# Antibody Fv variants against a bacterial Lacal_2735 family protein

Target, a Lacal_2735 family protein: MFGWLRRNPKKKLELQYAQKLEAARDAQRNGDIQSFATLTSEAEEILKELDRLAEAAQDDCGQA

Starting Fv: VH: QITLKESGPTLVKPTQTLTLTCSFSGFSLSDGGVTVGWIRQPPGKALEWLALIGSNDGKNHTTSLKTRLTISKDTSKNQVVLTMTNMDPVDTATYYCARITVSYESLFYYVDIWGQGTTVTVSS VL: ELVLTQPPSVSAAPGQKVTISCSGSSSMWRRTAVSWYQQLPGTAPKLLIYDNNKRPSGIPDRFSGSKSGTSATLGITGLQTGDEADYYCGTGEHTSTGLVFGGGTELTVL

This is the structural model for those sequences.
């Protein structure tokens, strides 16, 4: 399982995103607003990276 | 029953500092995950979020106004206070206090309860 | 720097259906959760829809929401003259840890 994550950077980022959201849910349930804000901001940075990977894949496909 | 009510001056002069108080009941800022914030609406225009504050001293302000805004709380009084410096006629608006929470599934903020609003006029 | 765009106005006759669109300017749009608010004349806004398609208690099921990769949509069926209002979409912008609202849509029931 973990070996294929190294071969698939999109899937690795998707897993990291899901882990950040779960940590954010825990922070919110505990009233930890500072950790909630930090974790949700980090999750958005992962989404921006996923969007960059998707855009790069479209460009490569369009050139082929 | 959850209510929020805005209080403060309705008329201020340019350059003055506006102080608005939100008094709320039916919940406490000590409840985990609860935030209270401020949203304004100039006459005939769209809603604009200003600031929010939560139980654990977590707070944030809209980027364009953050040097002019201060938000604070008094949890024992169920009050949140907004201070906005250097008022200008363009700041004329209805100011709403609001309870802001998150969607469980997506963790995005939304407003679940609005105060009735207080109209503040800034005139020279 | 998310901007939410709504049509400035829509209209329909009583009993008809209307939809109001909301589109985001960010690549984050497809993962963004949208809320909808009704503002009757002279009153504070009221939550109609949260998390794209969920109704809080007390909102009739003739109000519905949906979201796709290109836009979010508020649907109103069985239009009543009491539905004349401004409608706003909104979301929580994670990077600023605050809220963003659309420009609003004025619904006229003719």
């Amino acid at each position: 399982m973990f070996g294929w994550l190294r071969r698939n950077p999109k899937k690795k980022l998707e897993l990291q995103y899901a882990q950040k959201l779960e940590a954010a849910r825990d922070a919110q349930r505990n009233g930890d607003i500072q950790s909630f804000a930090t974790l949700t901001s980090e999750a958005e940075e992962i989404l921006k990276e996923l969007d960059r990977l998707a855009e790069a894949a479209q460009d490569d496909c369009g050139q082929a | 029953q959850i209510t929020l009510k805005e209080s403060g001056p309705t008329l201020v002069k340019p350059t003055q500092t506006l102080t608005l108080t939100c008094s709320f009941s039916g919940f406490s800022l000590s409840d985990g995950g609860v935030t209270v914030g401020w949203i304004r609406q100039p006459p005939g225009k769209a809603l604009e979020w200003l600031a929010l504050i939560g139980s654990n001293d977590g707070k944030n302000h809209t980027t364009s106004l953050k040097t002019r805004l201060t938000i604070s709380k008094d949890t024992s009084k169920n009050q949140v206070v907004l201070t906005m410096t250097n008022m200008d006629p363009v700041d004329t608006a209805t100011y709403y206090c609001a309870r802001i929470t998150v969607s469980y599934e997506s963790l995005f903020y939304y407003v679940d309860i609005w105060g009735q609003g207080t109209t503040v006029t800034v005139s020279s | 720097e998310l901007v939410l765009t709504q049509p400035p106005s829509v209209s329909a006759a009583p009993g008809q259906k209307v939809t109001i669109s909301c589109s985001g300017s960010s690549s984050m749009w497809r993962r963004t959760a949208v809320s909808w608010y009704q503002q009757l004349p002279g009153t504070a806004p009221k939550l109609l829809i949260y998390d794209n398609n969920k109704r809080p208690s007390g909102i009739p099921d003739r109000f519905s929401g949906s979201k796709s990769g290109t836009s979010a949509t508020l649907g109103i069926t069985g239009l009543q003259t009491g539905d004349e209002a401004d409608y706003y979409c909104g979301t929580g912008e994670h990077t600023s840890t605050g809220l963003v609202f659309g420009g609003g849509t004025e619904l006229t029931v003719l």

All structures and binding effects described here were computed by a structure prediction model, and none was measured in a laboratory.

## CDR-H1 and CDR-H3 near target Arg25 and Arg29

The first candidate, VH p.Gly32Arg in CDR-H1 (numbering is sequential along each chain), gave a predicted gain. The glycine had only grazed target Gly31, whereas the arginine lay against target Arg29 despite their like charges. Elsewhere, VL Arg30 and VL Arg31 gained salt bridges to target Asp51. The added contacts probably outweighed the repulsion, and this became the best design so far.

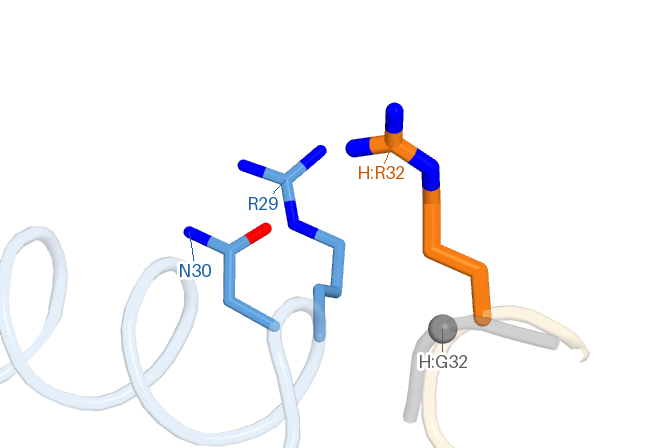
VH p.Gly32Arg near target Arg29 and Asn30, with the old binder laid onto the new pose, the old side chain gray, the new one orange and target residues blue. In every panel, a dashed line is a polar contact in that particular model; a bond that most other predictions lack is treated as absent in the text.

Combining VH p.Arg32Phe with VH p.Tyr104Asp in CDR-H3 made the modelled interaction weaker. The phenylalanine rested on target Gln28 and Arg29, while the aspartate kept the tyrosine's backbone hydrogen bond to target Arg25 but lost its packing there. Also lost were the backbone hydrogen bond from VH Gly33 to target Arg29 and the contacts of VH Leu52 with target Ile33 and VL Met28 with target Lys48. Either substitution could have been responsible, and neither was kept.

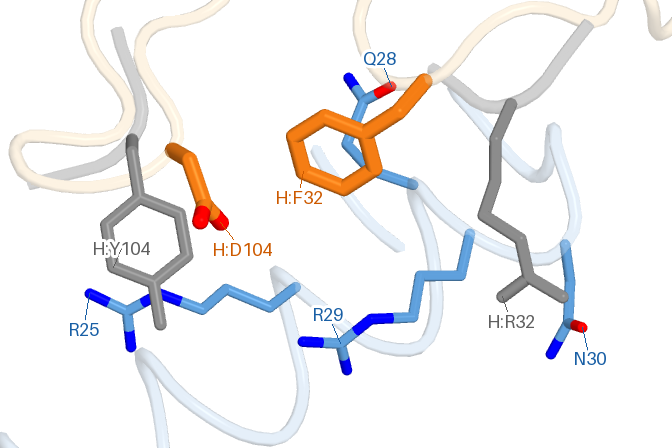
VH p.Arg32Phe and VH p.Tyr104Asp with target Arg25, Gln28, Arg29 and Asn30.

## The VH loops around target Gln28 to Phe36

A candidate with VH p.Leu52Tyr and VH p.Asn60Gly in CDR-H2, plus VH p.Tyr109Asn in CDR-H3, came out far behind in the prediction. The leucine had packed against target Ile33, which the original asparagine just brushed, and VH Tyr109 had met target Phe36. The variant could not be placed reliably, leaving its new contacts unknown. Reshaping the cover over this hydrophobic patch may have been the cost.

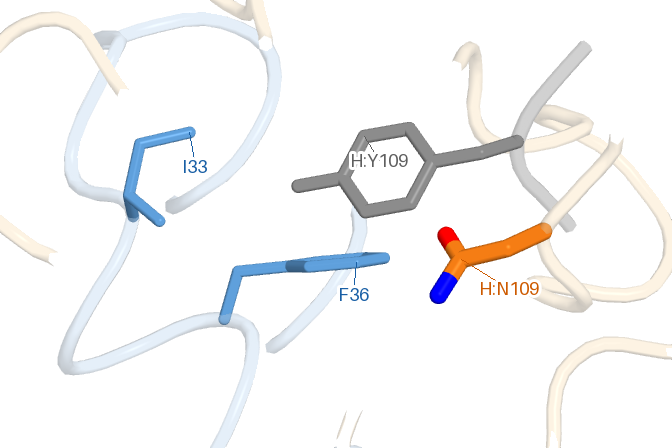
VH p.Tyr109Asn with target Ile33 and Phe36.

VH p.Gly33Lys, alone in CDR-H1, produced a large predicted loss. The glycine backbone had hydrogen-bonded to target Gln28 and the backbone of target Arg29. With lysine, no dependable binding position emerged, suggesting that so close a main-chain approach left little room for a long side chain.

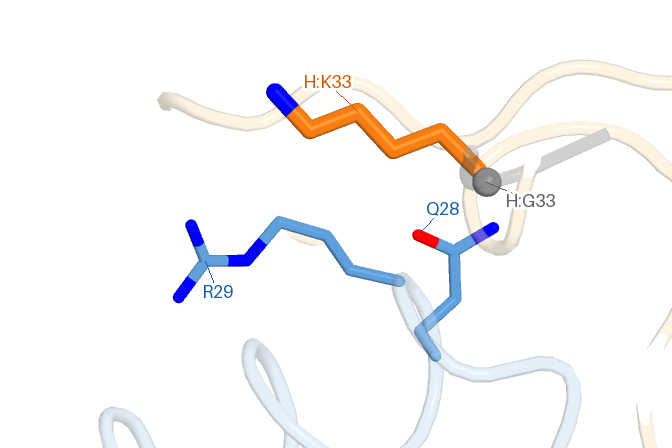
VH p.Gly33Lys laid onto the earlier design's pose, with target Gln28 and Arg29.

With VH p.Gly58Asn in CDR-H2, the modelled interaction became much weaker. The glycine had made only faint contact with target Gly31 and Ile33, and the variant's placement was uncertain. Such light contacts explained little, although the loop may have depended on glycine's small size or unusual backbone freedom.

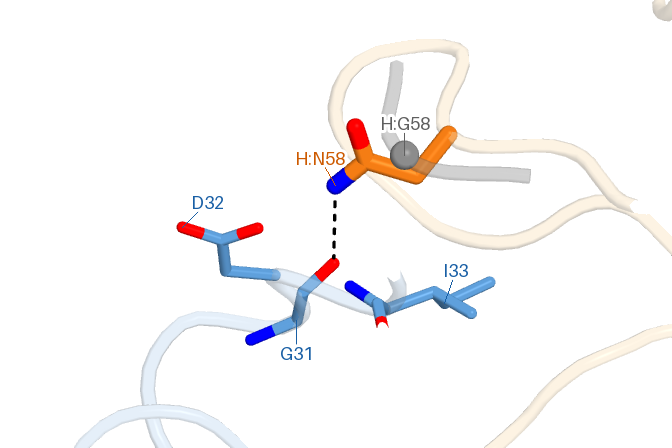
VH p.Gly58Asn with target Gly31, Asp32 and Ile33.

The next candidate joined VH p.Arg32Met, VH p.Leu52Arg and VH p.Asn56Thr, and fell far behind in the prediction. Besides the residues facing target Arg29 and Ile33, it replaced a CDR-H2 asparagine that had lain against target Gly31 and hydrogen-bonded to the backbone of target Asn30. No trustworthy complex resulted. A charge beside hydrophobic target Ile33 was one plausible cause, but it was not tested alone.

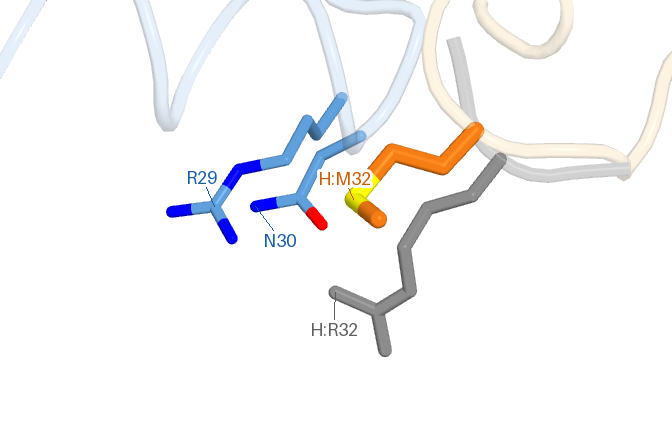
VH p.Arg32Met laid onto the earlier design's pose, with target Arg29 and Asn30.

VH p.Gly54Tyr in CDR-H2 greatly weakened the modelled interaction. The glycine had sat just within reach of target Gly31 and Ile33, and the variant had no well-defined position. An aromatic ring was probably too large for the space beside this target loop.

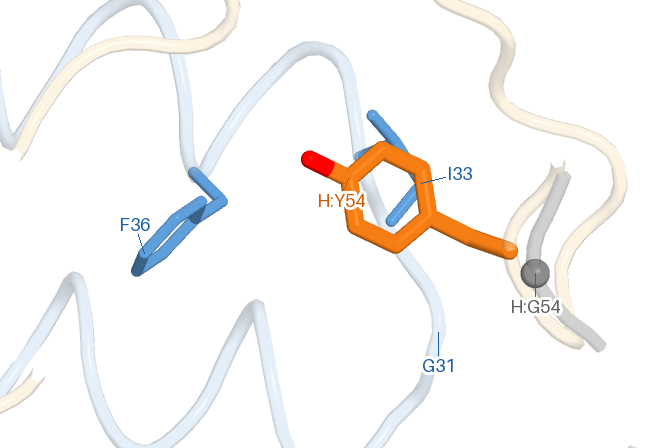
VH p.Gly54Tyr laid onto the earlier design's pose, with target Gly31, Ile33 and Phe36.

Pairing VH p.Ser55Trp in CDR-H2 with VH p.Glu105Pro in CDR-H3 brought a large predicted loss. The serine had skimmed target Asn30 and Gly31, and the glutamate had skimmed target Arg25. The new contacts could not be assigned. Tryptophan may have crowded the target loop, though this candidate did not separate the two substitutions.

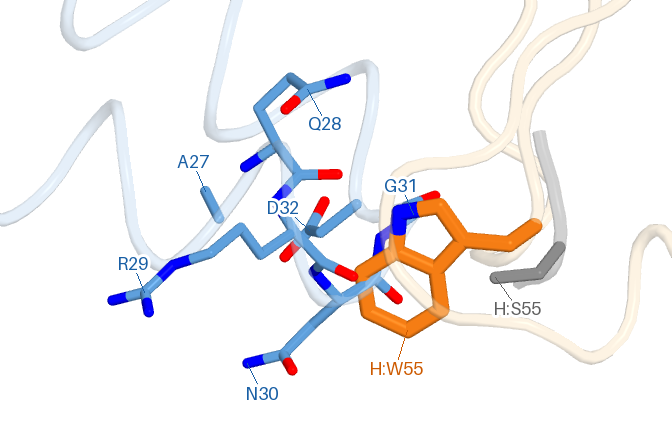
VH p.Ser55Trp laid onto the earlier design's pose, with target residues Ala27 through Asp32.

On its own, VH p.Tyr109Arg finished far behind in the prediction. It removed the CDR-H3 ring that had rested against target Phe36 and left the binding geometry unresolved. Like the earlier asparagine at this position, arginine was probably a poor replacement for an aromatic partner on a hydrophobic surface.

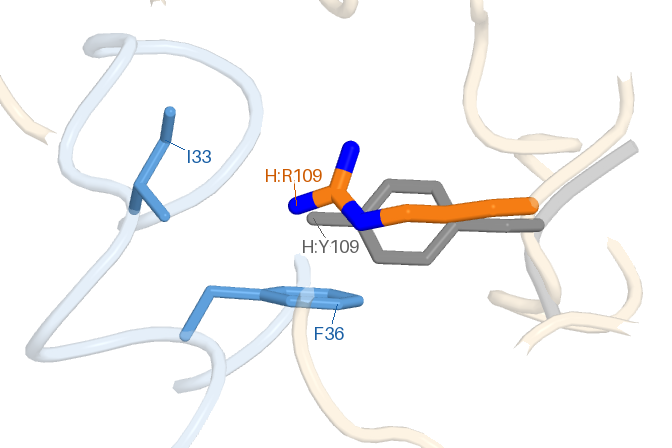
VH p.Tyr109Arg with target Ile33 and Phe36.

VH p.Gly58Ala made the modelled interaction far weaker. Adding just a methyl group near target Gly31 and Ile33 was enough to make the placement unreliable. Together with the asparagine result, this suggested that CDR-H2 needed glycine itself here, for clearance or for loop shape.

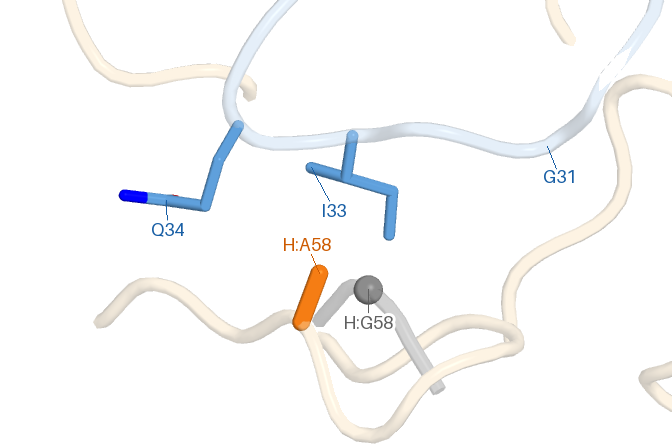
VH p.Gly58Ala with target Gly31, Ile33 and Gln34.

The CDR-H3 pair VH p.Val102Leu and VH p.Leu107Ala led to a large predicted loss. The valine had contacted target Gln28 and Phe36, while VH Leu107 had spanned target Leu21, Ala24, Arg25 and Phe36. No credible arrangement was found for the variant. Enlarging one side chain while trimming the other may have spoiled a close fit, even though both stayed nonpolar.

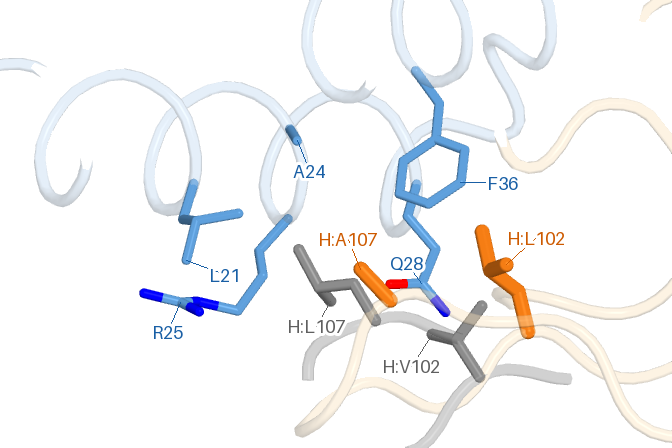
VH p.Leu107Ala and VH p.Val102Leu with target Leu21, Ala24, Arg25, Gln28 and Phe36.

## VL along the target helix, together with VH positions

A candidate carrying VH p.Gly54Glu and, in CDR-L1, VL p.Arg30Lys came out far behind in the prediction. The glycine had bordered target Gly31 and Ile33, and the arginine had formed a salt bridge with target Asp51. The new geometry was too uncertain to read. Since lysine preserves the positive charge and tyrosine at VH position 54 had also fared badly, the glutamate was the likelier cause.

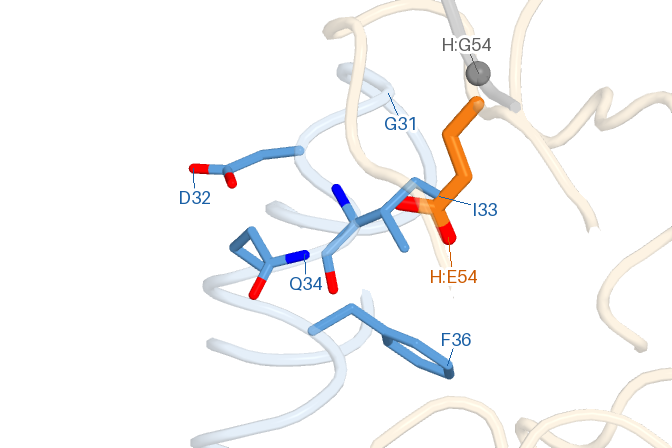
VH p.Gly54Glu laid onto the earlier design's pose, with target Gly31, Asp32, Ile33, Gln34 and Phe36.

VH p.Val102Asp with VL p.Arg31Tyr left the modelled interaction much weaker. The first put a charge where valine had met target Gln28 and Phe36. The second removed a CDR-L1 arginine that had lain along target Leu47 and paired with target Asp51. Either mismatch could have mattered, and there was no reliable structure to distinguish them.

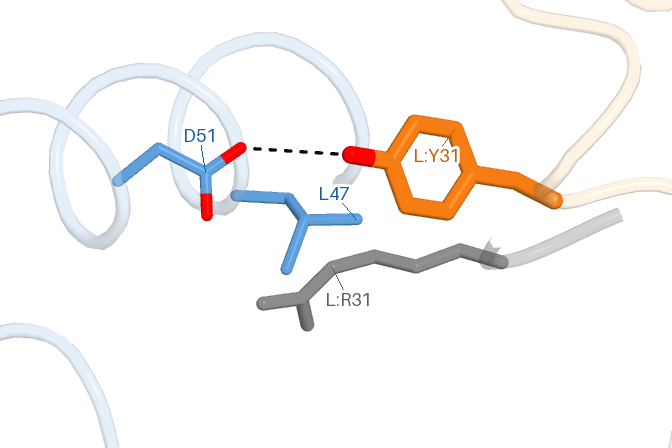
VL p.Arg31Tyr with target Leu47 and Asp51.

VH p.Glu105Pro, this time with VL p.Thr95Ser in CDR-L3, yielded a predicted gain, and both entered the best design so far. The proline lightly touched target Leu21 where glutamate had brushed target Arg25, and the serine kept threonine's marginal contact with target Glu44. VH Tyr104 exchanged its backbone hydrogen bond to target Arg25 for a hydrogen bond to target Gln28. Proline may have adjusted CDR-H3, although neither substitution was isolated. Its tolerance here pointed to tryptophan as the problem in the earlier pairing.

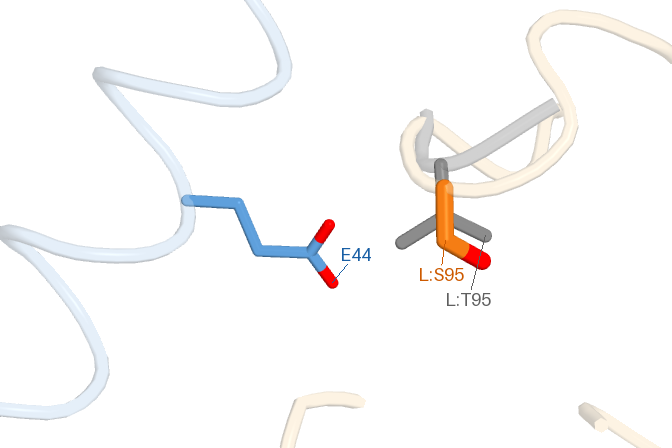
VL p.Thr95Ser with target Glu44.

Adding VH p.Thr35Ala in CDR-H1 and VL p.Arg30Leu caused a large predicted loss. The threonine had made glancing contact with target Ile33, while the arginine had supplied a salt bridge to target Asp51 that leucine cannot form. The variant's position was indeterminate. Losing the charge was a plausible explanation, but a structural role for the threonine remained possible.

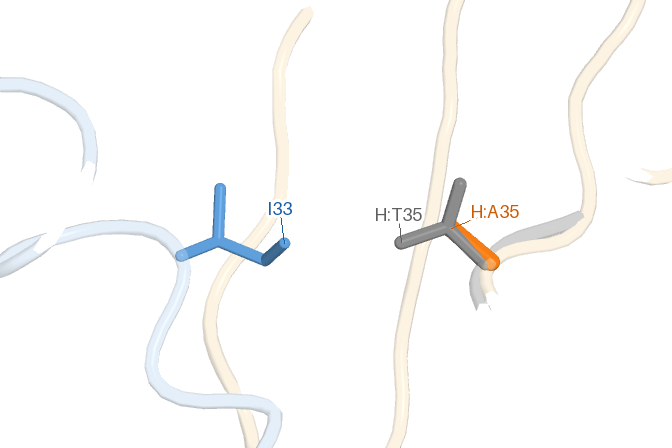
VH p.Thr35Ala laid onto the earlier design's pose, with target Ile33.

## Side chains facing target Arg25, Arg29 and Ile33

With VH p.Arg32Asp and VH p.Tyr104Met, the modelled interaction grew stronger, and both were carried forward. Aspartate maintained contact with target Arg29 without the like-charge clash, although no salt bridge appeared. Methionine stayed against target Arg25 but gave up the hydrogen bond to target Gln28, and VH Ser55 gained one to the backbone of target Asn30. Relief of repulsion was a reasonable inference, though the substitutions were only tested together.

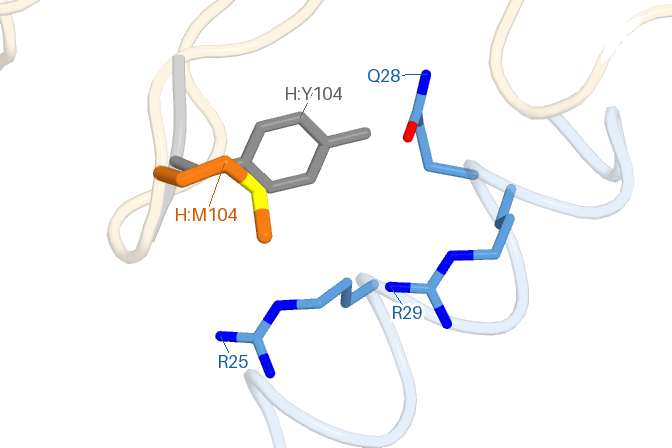
VH p.Tyr104Met with target Arg25, Gln28 and Arg29.

A candidate combining VH p.Asn60Ile, VH p.Met104Tyr and VL p.Thr97Gly came out ahead in the prediction and was kept. The asparagine had lacked a consistent partner, whereas isoleucine reached target Ile33 and Gln34, while VH Leu52 lost its contact with target Ile33. The restored tyrosine lay against target Arg25 and regained the hydrogen bond to target Gln28. In CDR-L3, glycine retained only a trace of threonine's contact with target Ala37.

New hydrogen bonds also joined the backbones of VH Ser55 and target Gly31, and VH Asn56 to target Asp32, while VH Leu107 reached target Thr40. Better seating of CDR-H2 may have contributed, but no single substitution could be credited.

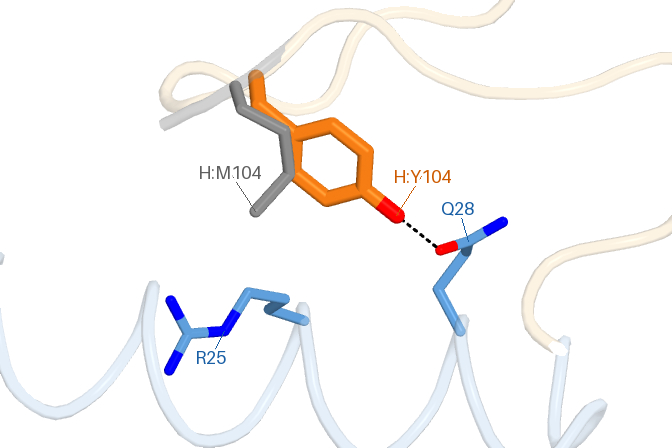
VH p.Met104Tyr with target Arg25 and Gln28.

## The whole interface

That last candidate was the best overall, far ahead of the start in the prediction and with a confidently modelled interface. It carried VH p.Gly32Asp, VH p.Asn60Ile, VH p.Glu105Pro, VL p.Thr95Ser and VL p.Thr97Gly.

Final Fv: VH: QITLKESGPTLVKPTQTLTLTCSFSGFSLSDDGVTVGWIRQPPGKALEWLALIGSNDGKIHTTSLKTRLTISKDTSKNQVVLTMTNMDPVDTATYYCARITVSYPSLFYYVDIWGQGTTVTVSS VL: ELVLTQPPSVSAAPGQKVTISCSGSSSMWRRTAVSWYQQLPGTAPKLLIYDNNKRPSGIPDRFSGSKSGTSATLGITGLQTGDEADYYCGTGEHSSGGLVFGGGTELTVL

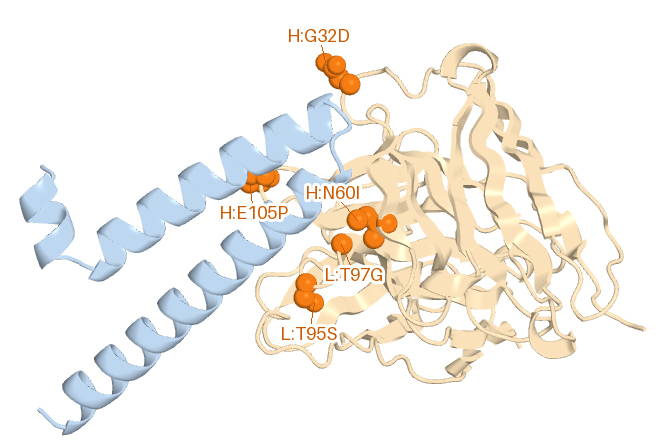
The final complex, with the target pale blue, the binder pale orange and side chains that differ from the start as orange spheres.

The predictions favored a close backbone approach to the target from Gln28 to Gln34, with glycine at VH positions 33, 54 and 58 and small hydrogen-bonding residues at VH Ser55 and VH Asn56. Around target Ile33 and Phe36 they favored nonpolar cover from VH Ile60, VH Val102 and VH Leu107, together with the ring of VH Tyr109. VH Asp32 faced target Arg29, and VH Tyr104 offered both a surface for target Arg25 and a hydrogen bond to target Gln28, although methionine was tolerated there.

Along the following target helix, VL His94 covered target Thr40 and Glu44, and VL Met28 covered target Glu44, Leu47 and Lys48. The favored designs kept arginine at VL positions 30 and 31 near target Asp51, though only VL Arg31 held that salt bridge in the final model.

The clearest changes to avoid, each tested alone in the predictions, were replacing those three glycines and exchanging VH Tyr109 for arginine. Combined substitutions argued more tentatively against bulk at VH position 55, charge at VH positions 52 and 102, shortening VH Leu107, and removing positive charge from CDR-L1.